# An antibody Fv against 4a-hydroxytetrahydrobiopterin dehydratase

Target, 4a-hydroxytetrahydrobiopterin dehydratase from a Marinimicrobia bacterium: MDCLCIGYSNNLAFLMFKDLDNWEYENNAISRTFEFSSYLSGVSFLTKVASLADELNHHPDMTLSWCKVHIVLTTHDSGDVTDKDVALAKLCDQHFKD

Starting heavy (HC) and light (LC) chains, each numbered sequentially: VH: EVQLQESGPSLVKPSQTLSLTCSVTGDSNTKERLSWIRKFPGNKLEYMGYIKYSGGTKYHPSLKSRISITRDTSKNQYYLQLNSVTTEDTATYYCARDDGDYWGQGTSVTVSS VL: DIVLTQSPATLSVTPGDSVSLSCRASQSADHLLHWYQQKSHESPRLLIKYADFLNSGIPSRFSGSGSGTDFTLSINSVETEDFGMYFCQQLLKSPSTFGGGTKLEIK

Structure prediction before any mutation:
């Protein structure tokens, strides 16, 4: 069953980081919720992100919900967002547009 | 401070196995993967492969039949084994961590009769 | 494989000049491109991560830009210690690949 809850993403809270307009910075992490027209599209996206994360050796927290994937990025050793988090966030955005 | 040091023979005969060691010091706790990179005469760099902290490996396709990367966690050492070498394997061999942030000094290996 | 073509092969400059080094990818590397410096008898030194992040301990005269297939390393006011080889590396697609290098030498 395809999800028909395709909403135009409203502008999430402005992020401090260049090129991450759809990510929210809070509690020393960045996060974004990605919305899909079907549950399995979300699974496919999550699987692609997981593969990219593993190749980068930097793994986000990801939550799969009905037609949504929520991704949280932080670098625990640094206690805040680093270049690794920003790099993976940009990849998530790129592969979502695809 | 993290330091990496390559060691092994500087001369290996064709058809033999090249075996190198990377010793890591100053790295107290990290899930960093370790890579082997070689630099041929003429300054061409080749990424040979890596080993994850978990022991999983990934190799350059052209080397996959001849290469083995392993580690000894108790000694914090990593090993490169390259089988059936030819003169085309003559290069300076590096180990590196942190996506290129830490490199060893390199060890020069010549494959010659 | 993603082929990285660096240009120029050699760049002759006088200390104080500002320069730009090019790395062009045969297919998109997104922003997953590192820049290294390698001086004679030294190991590579990571300068720029992920196209435009200055690595810790690298002088601010170095900067990186670009994404996709076209990347630039810029050195503002070259110093005598900057002469040597510069390599780009893509990390998006296995196998990871390096460019052929640019030699920065004194004019």
């Amino acid at each position: 069953m395809d999800c028909l809850c395709i909403g135009y993403s409203n502008n999430l809270a402005f992020l401090m980081f260049k090129d991450l307009d759809n990510w929210e910075y809070e509690n020393n992490a960045i996060s974004r919720t990605f919305e899909f027209s079907s549950y399995l599209s979300g699974v496919s996206f999550l699987t692609k992100v997981a593969s990219l994360a593993d190749e980068l050796n930097h793994h986000p927290d990801m939550t799969l919900s009905w037609c949504k994937v929520h991704i949280v990025l932080t670098t625990h050793d640094s206690g805040d967002v680093t270049d690794k988090d920003v790099a993976l966030a940009k990849l998530c955005d790129q592969h979502f547009k695809d | 401070e993290v330091q990496l040091q390559e060691s092994g023979p500087s001369l290996v005969k064709p058809s033999q196995t090249l075996s190198l060691t990377c010793s890591v010091t100053g790295d107290s706790n990290t899930k960093e993967r370790l890579s082997w990179i070689r630099k041929f005469p003429g300054n061409k760099l080749e990424y040979m492969g890596y080993i994850k902290y978990s022991g999983g490996t990934k190799y350059h396709p052209s080397l996959k039949s001849r290469i083995s990367i392993t580690r000894d966690t108790s000694k914090n050492q990593y090993y490169l084994q390259l089988n059936s070498v030819t003169t085309e394997d003559t290069a300076t061999y590096y180990c590196a961590r942190d996506d290129g942030d830490y490199w060893g000094q390199g060890t020069s290996v010549t494959v010659s009769s | 494989d993603i082929v990285l073509t660096q240009s120029p092969a050699t760049l002759s400059v006088t200390p104080g000049d500002s320069v730009s080094l090019s790395c062009r990818a045969s297919q998109s590397a997104d922003h997953l491109l590192h820049w290294y410096q390698q001086k004679s008898h030294e190991s590579p030194r990571l300068l720029i991560k992920y196209a435009d992040f200055l690595n810790s301990g690298i002088p601010s005269r170095f900067s990186g830009s670009g994404s996709g297939t076209d990347f630039t390393l810029s050195i503002n006011s070259v110093e005598t210690e900057d002469f040597g080889m510069y390599f780009c590396q893509q990390l998006l697609k296995s196998p990871s690949t390096f460019g052929g290098g640019t030699k920065l030498e004194i004019k």

All structures and binding effects described here came from computation rather than measurement.

## The light-chain loops near target L91

Round 1 introduced HC D99W + LC D30H + LC L32W, and predicted affinity fell sharply. In the starting design, LC D30 and LC L32, both in CDR-L1, rested against target L91, and LC L32 also reached target L56. HC D99, in CDR-H3, had no lasting contact. The variant could not be placed reliably on the target. Tryptophan may have been too bulky between the target leucines, but no mutation could be blamed individually.

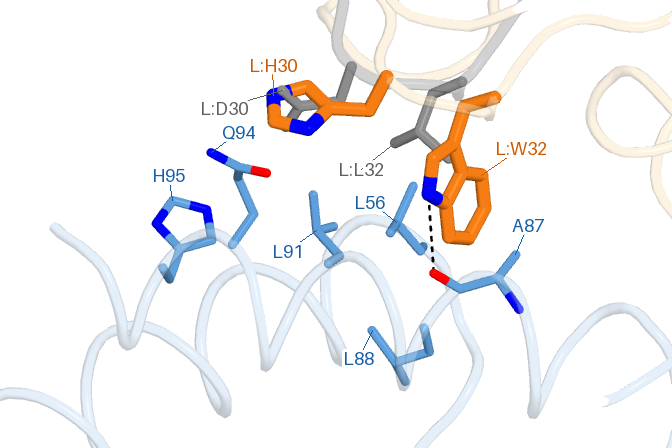
LC L32W and LC D30H near target L56, A87, L91 and H95, with old side chains in gray, new ones in orange and target residues in blue. Throughout, dashed lines are the polar contacts of just the one model drawn; the description keeps to bonds found in a majority of the models.

In round 2, LC H31L + LC F53Y left predicted affinity about level. LC H31 had hydrogen-bonded to the backbone of target A87 and lain against A87, K90 and L91. Leucine, unable to make that bond, met target K90 and Q94 instead. In CDR-L2, tyrosine kept the phenylalanine's contact with target D83 but lost V86. Elsewhere, LC Y50 reached target L56 and LC D52 formed a salt bridge with target K90, perhaps offsetting the losses. The starting sequence remained the best design so far.

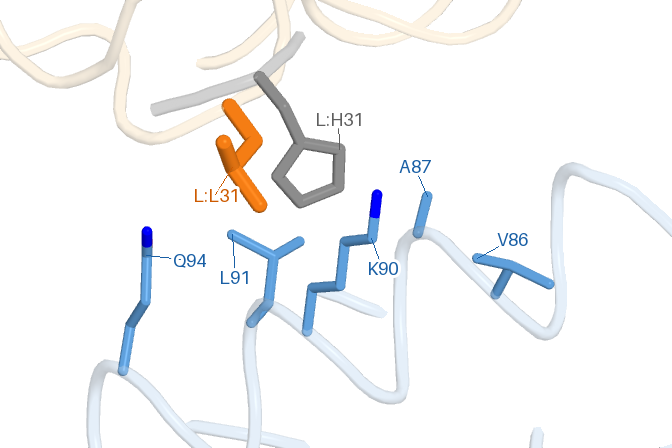
LC H31L beside target A87, K90, L91 and Q94.

## Position 50 of each chain and nearby loops

Round 3 tried LC Y50I + LC L92Y, which underperformed in silico and was dropped. LC Y50, in CDR-L2, had covered target D83 and A87; isoleucine kept both and added V86. In CDR-L3, LC L92 had only grazed target L91, whereas tyrosine settled against it. HC N29 also gained a hydrogen bond to target D77. These fuller contacts did not explain the decline.

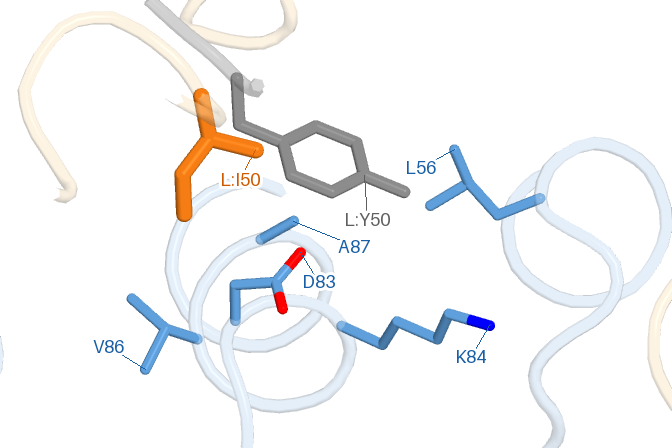
LC Y50I near target D83, V86 and A87.

HC Y50L + LC D30G, in round 4, gave a predicted loss and was set aside. HC Y50, in CDR-H2, had brushed target E55, and LC D30 had leaned on target L91. Neither replacement held a contact, although LC Y50 gained one with target K84. The smaller residues probably left target surface uncovered, and glycine may also have loosened CDR-L1.

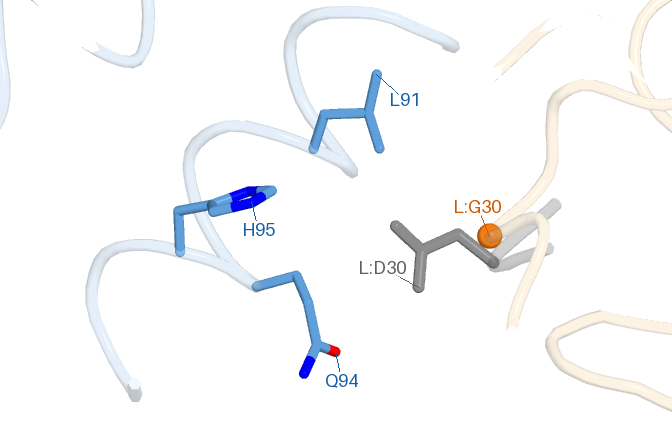
LC D30G near target L91, Q94 and H95.

Round 5 tested LC Y50L alone, and the predicted loss was large. Where tyrosine had lain across target D83 and A87, leucine yielded no dependable model of the complex. A flat ring may fit this helical surface better than a branched side chain, though it was unclear why the isoleucine variant of round 3 had kept its placement.

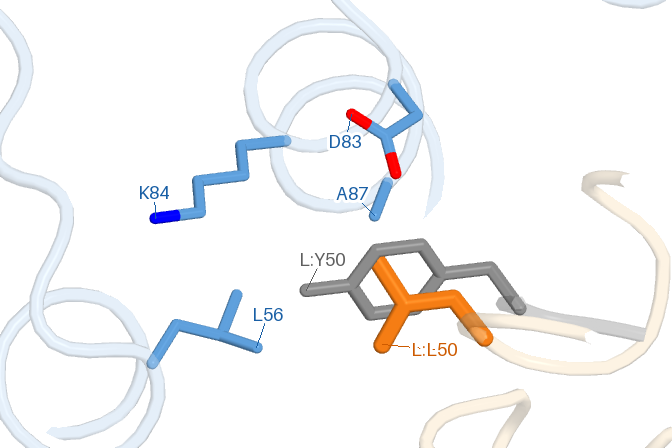
LC Y50L near target L56, D83, K84 and A87.

With LC Y50R in round 6, predicted affinity again dropped steeply. Arginine could in principle pair with target D83, but no reliable binding arrangement emerged. It removed the ring and put a positive charge near target K84, while the framework residue LC K49 already supplied a salt bridge to target D83.

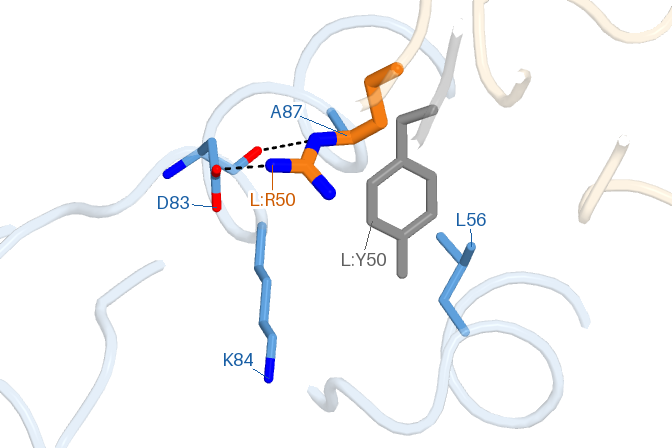
LC Y50R near target L56, D83, K84 and A87.

Round 7 combined LC H31L + LC Y50K and underperformed heavily in silico. Both original residues had contacted target A87, and without them the position of the Fv was uncertain. Since LC H31L had been tolerated in round 2, and arginine had fared poorly in round 6, lysine was the likelier cause. None of these variants displaced the starting design.

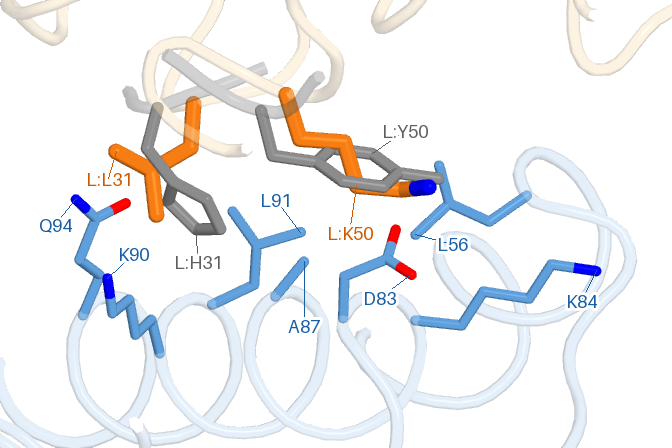
LC H31L and LC Y50K near target D83, K84, A87, K90 and L91.

## The rim of the light-chain contact

In round 8, LC D30E + LC L33V produced a predicted gain and became the best design so far. Aspartate had reached only target L91. Glutamate, one carbon longer, kept that contact, extended along the helix to Q94 and H95, and hydrogen-bonded to H95. LC position 33, also in CDR-L1, had no sustained target contact before or after. Elsewhere, LC D52 formed a salt bridge with target K18, and LC F53 met target M16. The glutamate's reach was a plausible explanation, but an indirect effect of valine could not be excluded.

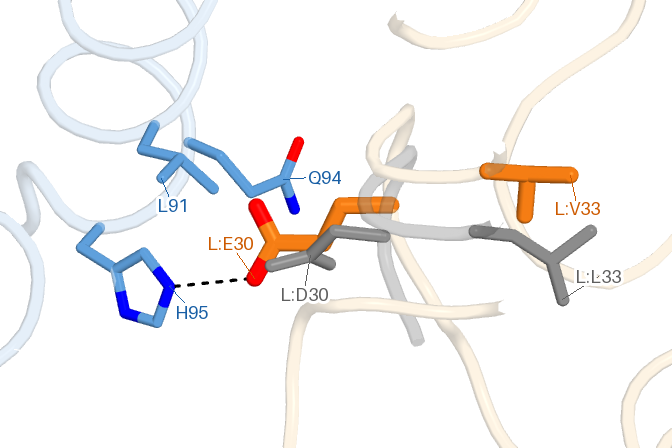
LC D30E and LC L33V, shown with target L91, Q94 and H95.

Round 9 made LC D52W, and predicted affinity fell. This CDR-L2 mutation exchanged the salt bridge to target K18 for contact between the indole ring and target K90. An acid appeared better suited to a site near these lysines, and LC D52 stayed.

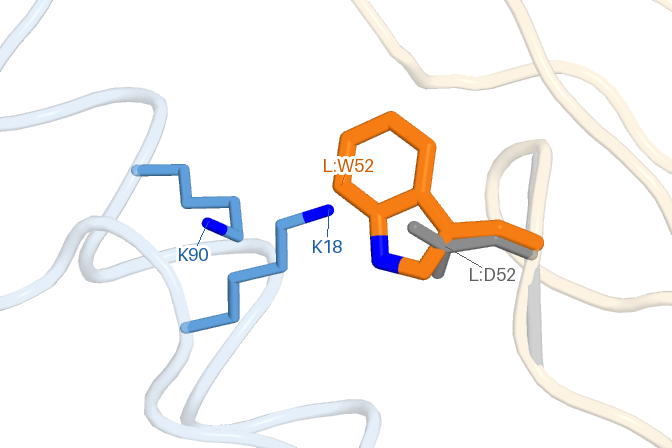
LC D52W with target K18 and K90.

## The polar surface around target E55 and K84

Round 10 brought HC S54D + HC D99Q + LC S96H, which outperformed the best design so far in silico and was carried forward whole. None of the original residues had held a target contact, and the new aspartate in CDR-H2 made none either. HC Q99, however, hydrogen-bonded to target K84, and LC H96, in CDR-L3, to target E55. Further hydrogen bonds joined HC R33 to the backbone of target D54, and both HC Y50 and the backbone of LC S94 to target E55. Longer polar side chains seemed to complete a network spanning both chains, though their separate contributions were unknown.

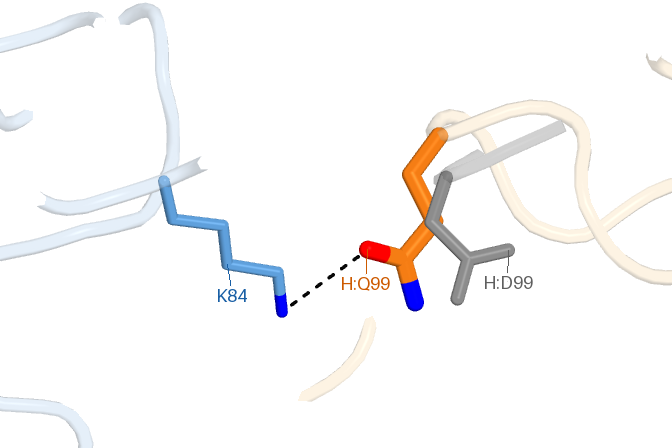
HC D99Q beside target K84.

HC Y50R, in round 11, made no appreciable difference to predicted affinity and was not kept. The tyrosine's hydrogen bond to target E55 disappeared, and arginine found no lasting partner despite its complementary charge. That bond may have been dispensable because target E55 had other partners.

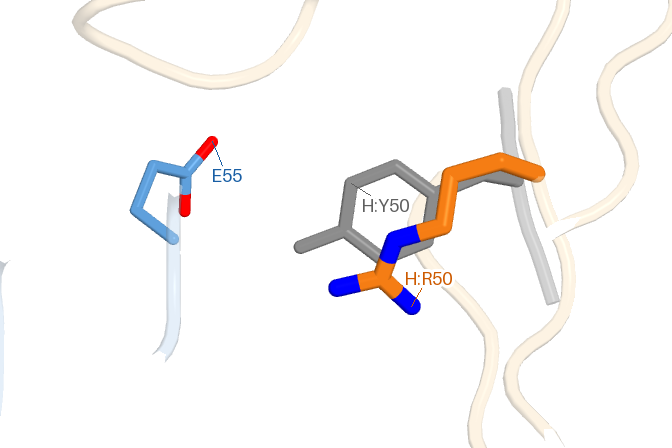
HC Y50R near target E55.

## The target leucines and their polar border

Round 12 made LC L32I, and predicted affinity rose, giving a new best design so far. Isoleucine contacted target L56 and L91 just as leucine had, so the contacts alone did not explain the gain. Branching closer to the backbone may have improved the hydrophobic fit or steadied CDR-L1.

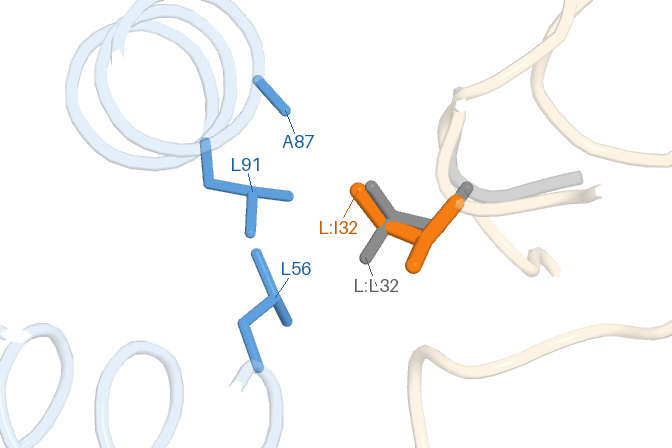
LC L32I near target L56, A87 and L91.

In round 13, HC Y50K + LC L92R resulted in a predicted loss and was discarded. Lysine turned the hydrogen bond with target E55 into a salt bridge, and LC S94 gained a hydrogen bond to the same residue. But LC position 92, by now resting on target L91, gave up that contact and placed a positive charge near target K48. The salt bridges from HC E32 to target K84 and from HC K58 to target E55 vanished, as did the backbone hydrogen bond from HC K31 to target N57. Repulsion and a disturbed polar network could both have contributed.

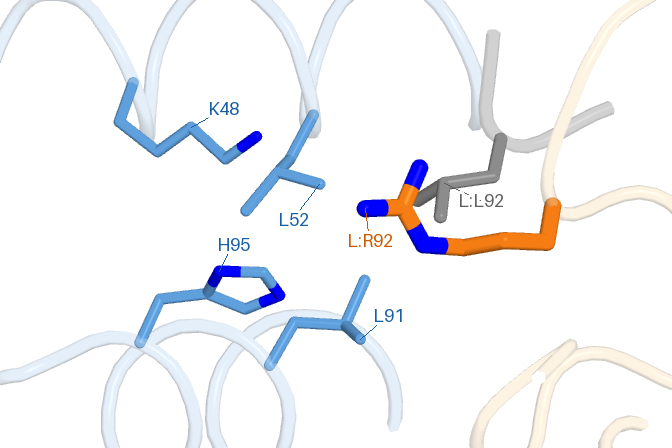
LC L92R near target K48, L52, L91 and H95.

Round 14 tested HC R33Y, with essentially no change in predicted affinity. In CDR-H1, arginine had hydrogen-bonded to the backbones of target D54 and E55 and lain against N57. Tyrosine preserved all but the E55 bond. HC E32 and HC Y53 gained hydrogen bonds to target N57 and D54, respectively, while HC Q99 lost its bond to target K84. The exchanges apparently balanced, and arginine was retained.

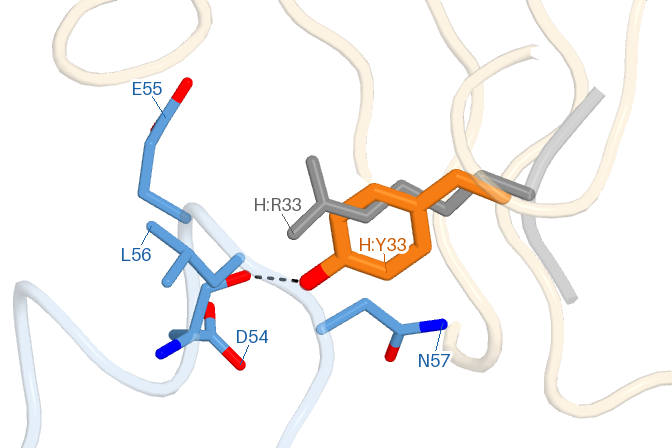
HC R33Y beside target D54, E55, L56 and N57.

LC L92F + LC S94I, in round 15, underperformed in silico and was not adopted. Phenylalanine contacted target L52 in place of L91. Isoleucine only skimmed target E55, losing the backbone hydrogen bond that serine had made, and HC Y50 and HC K58 lost their bonds to target E55 too. Because isoleucine has the same backbone groups, this suggested that the added bulk had shifted CDR-L3, though either mutation could have been responsible.

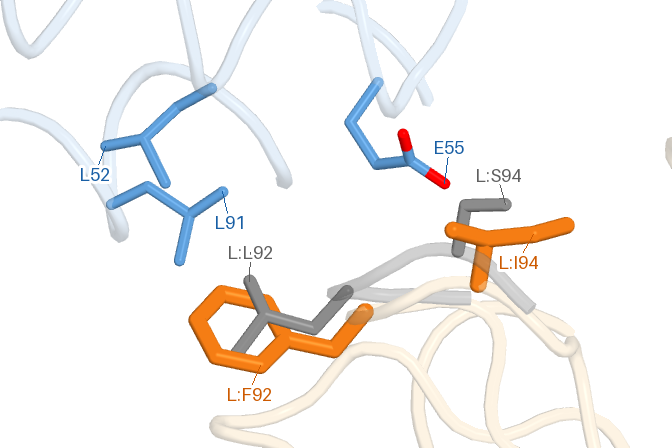
LC L92F and LC S94I near target L52, E55 and L91.

## The resulting complex

The best design overall came from round 12 and carried HC S54D + HC D99Q + LC D30E + LC L32I + LC L33V + LC S96H. It showed a large predicted gain over the start, with a confidently modelled interface.

Its sequence: VH: EVQLQESGPSLVKPSQTLSLTCSVTGDSNTKERLSWIRKFPGNKLEYMGYIKYDGGTKYHPSLKSRISITRDTSKNQYYLQLNSVTTEDTATYYCARDQGDYWGQGTSVTVSS VL: DIVLTQSPATLSVTPGDSVSLSCRASQSAEHIVHWYQQKSHESPRLLIKYADFLNSGIPSRFSGSGSGTDFTLSINSVETEDFGMYFCQQLLKSPHTFGGGTKLEIK

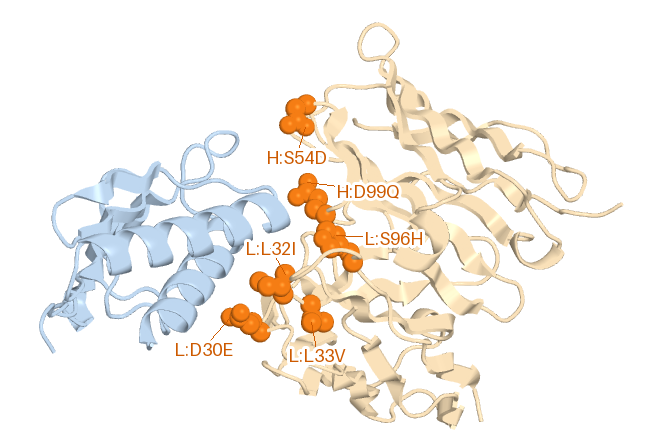
The whole final complex, with the target in pale blue, the binder in pale orange and side chains that differ from the start as orange spheres.

## What this target wants from a binder

The predictions favored tyrosine at LC 50 over target D83, K84 and A87, and compact hydrophobic residues around target L56 and L91: isoleucine at LC 32 and leucine at LC 92. At the rim, they favored acids, with LC E30 reaching target H95 and LC D52 near the target lysines.

The best model also surrounded target E55 with hydrogen-bond donors and positive charge from HC K58, HC Y50, LC H96 and the LC S94 backbone. HC K52 paired with target D54, LC K49 with target D83, and HC E32 and HC Q99 with target K84. HC 33, HC 50, LC 31 and LC 53 each showed some tolerance for substitution.

Above all, the predictions argued against replacing LC Y50 with aliphatic or basic residues. They also disfavored tryptophan at LC 52 and, on evidence from combined mutations only, tryptophan at LC 32, glycine at LC 30, arginine or aromatic rings at LC 92, and hydrophobic bulk at LC 94.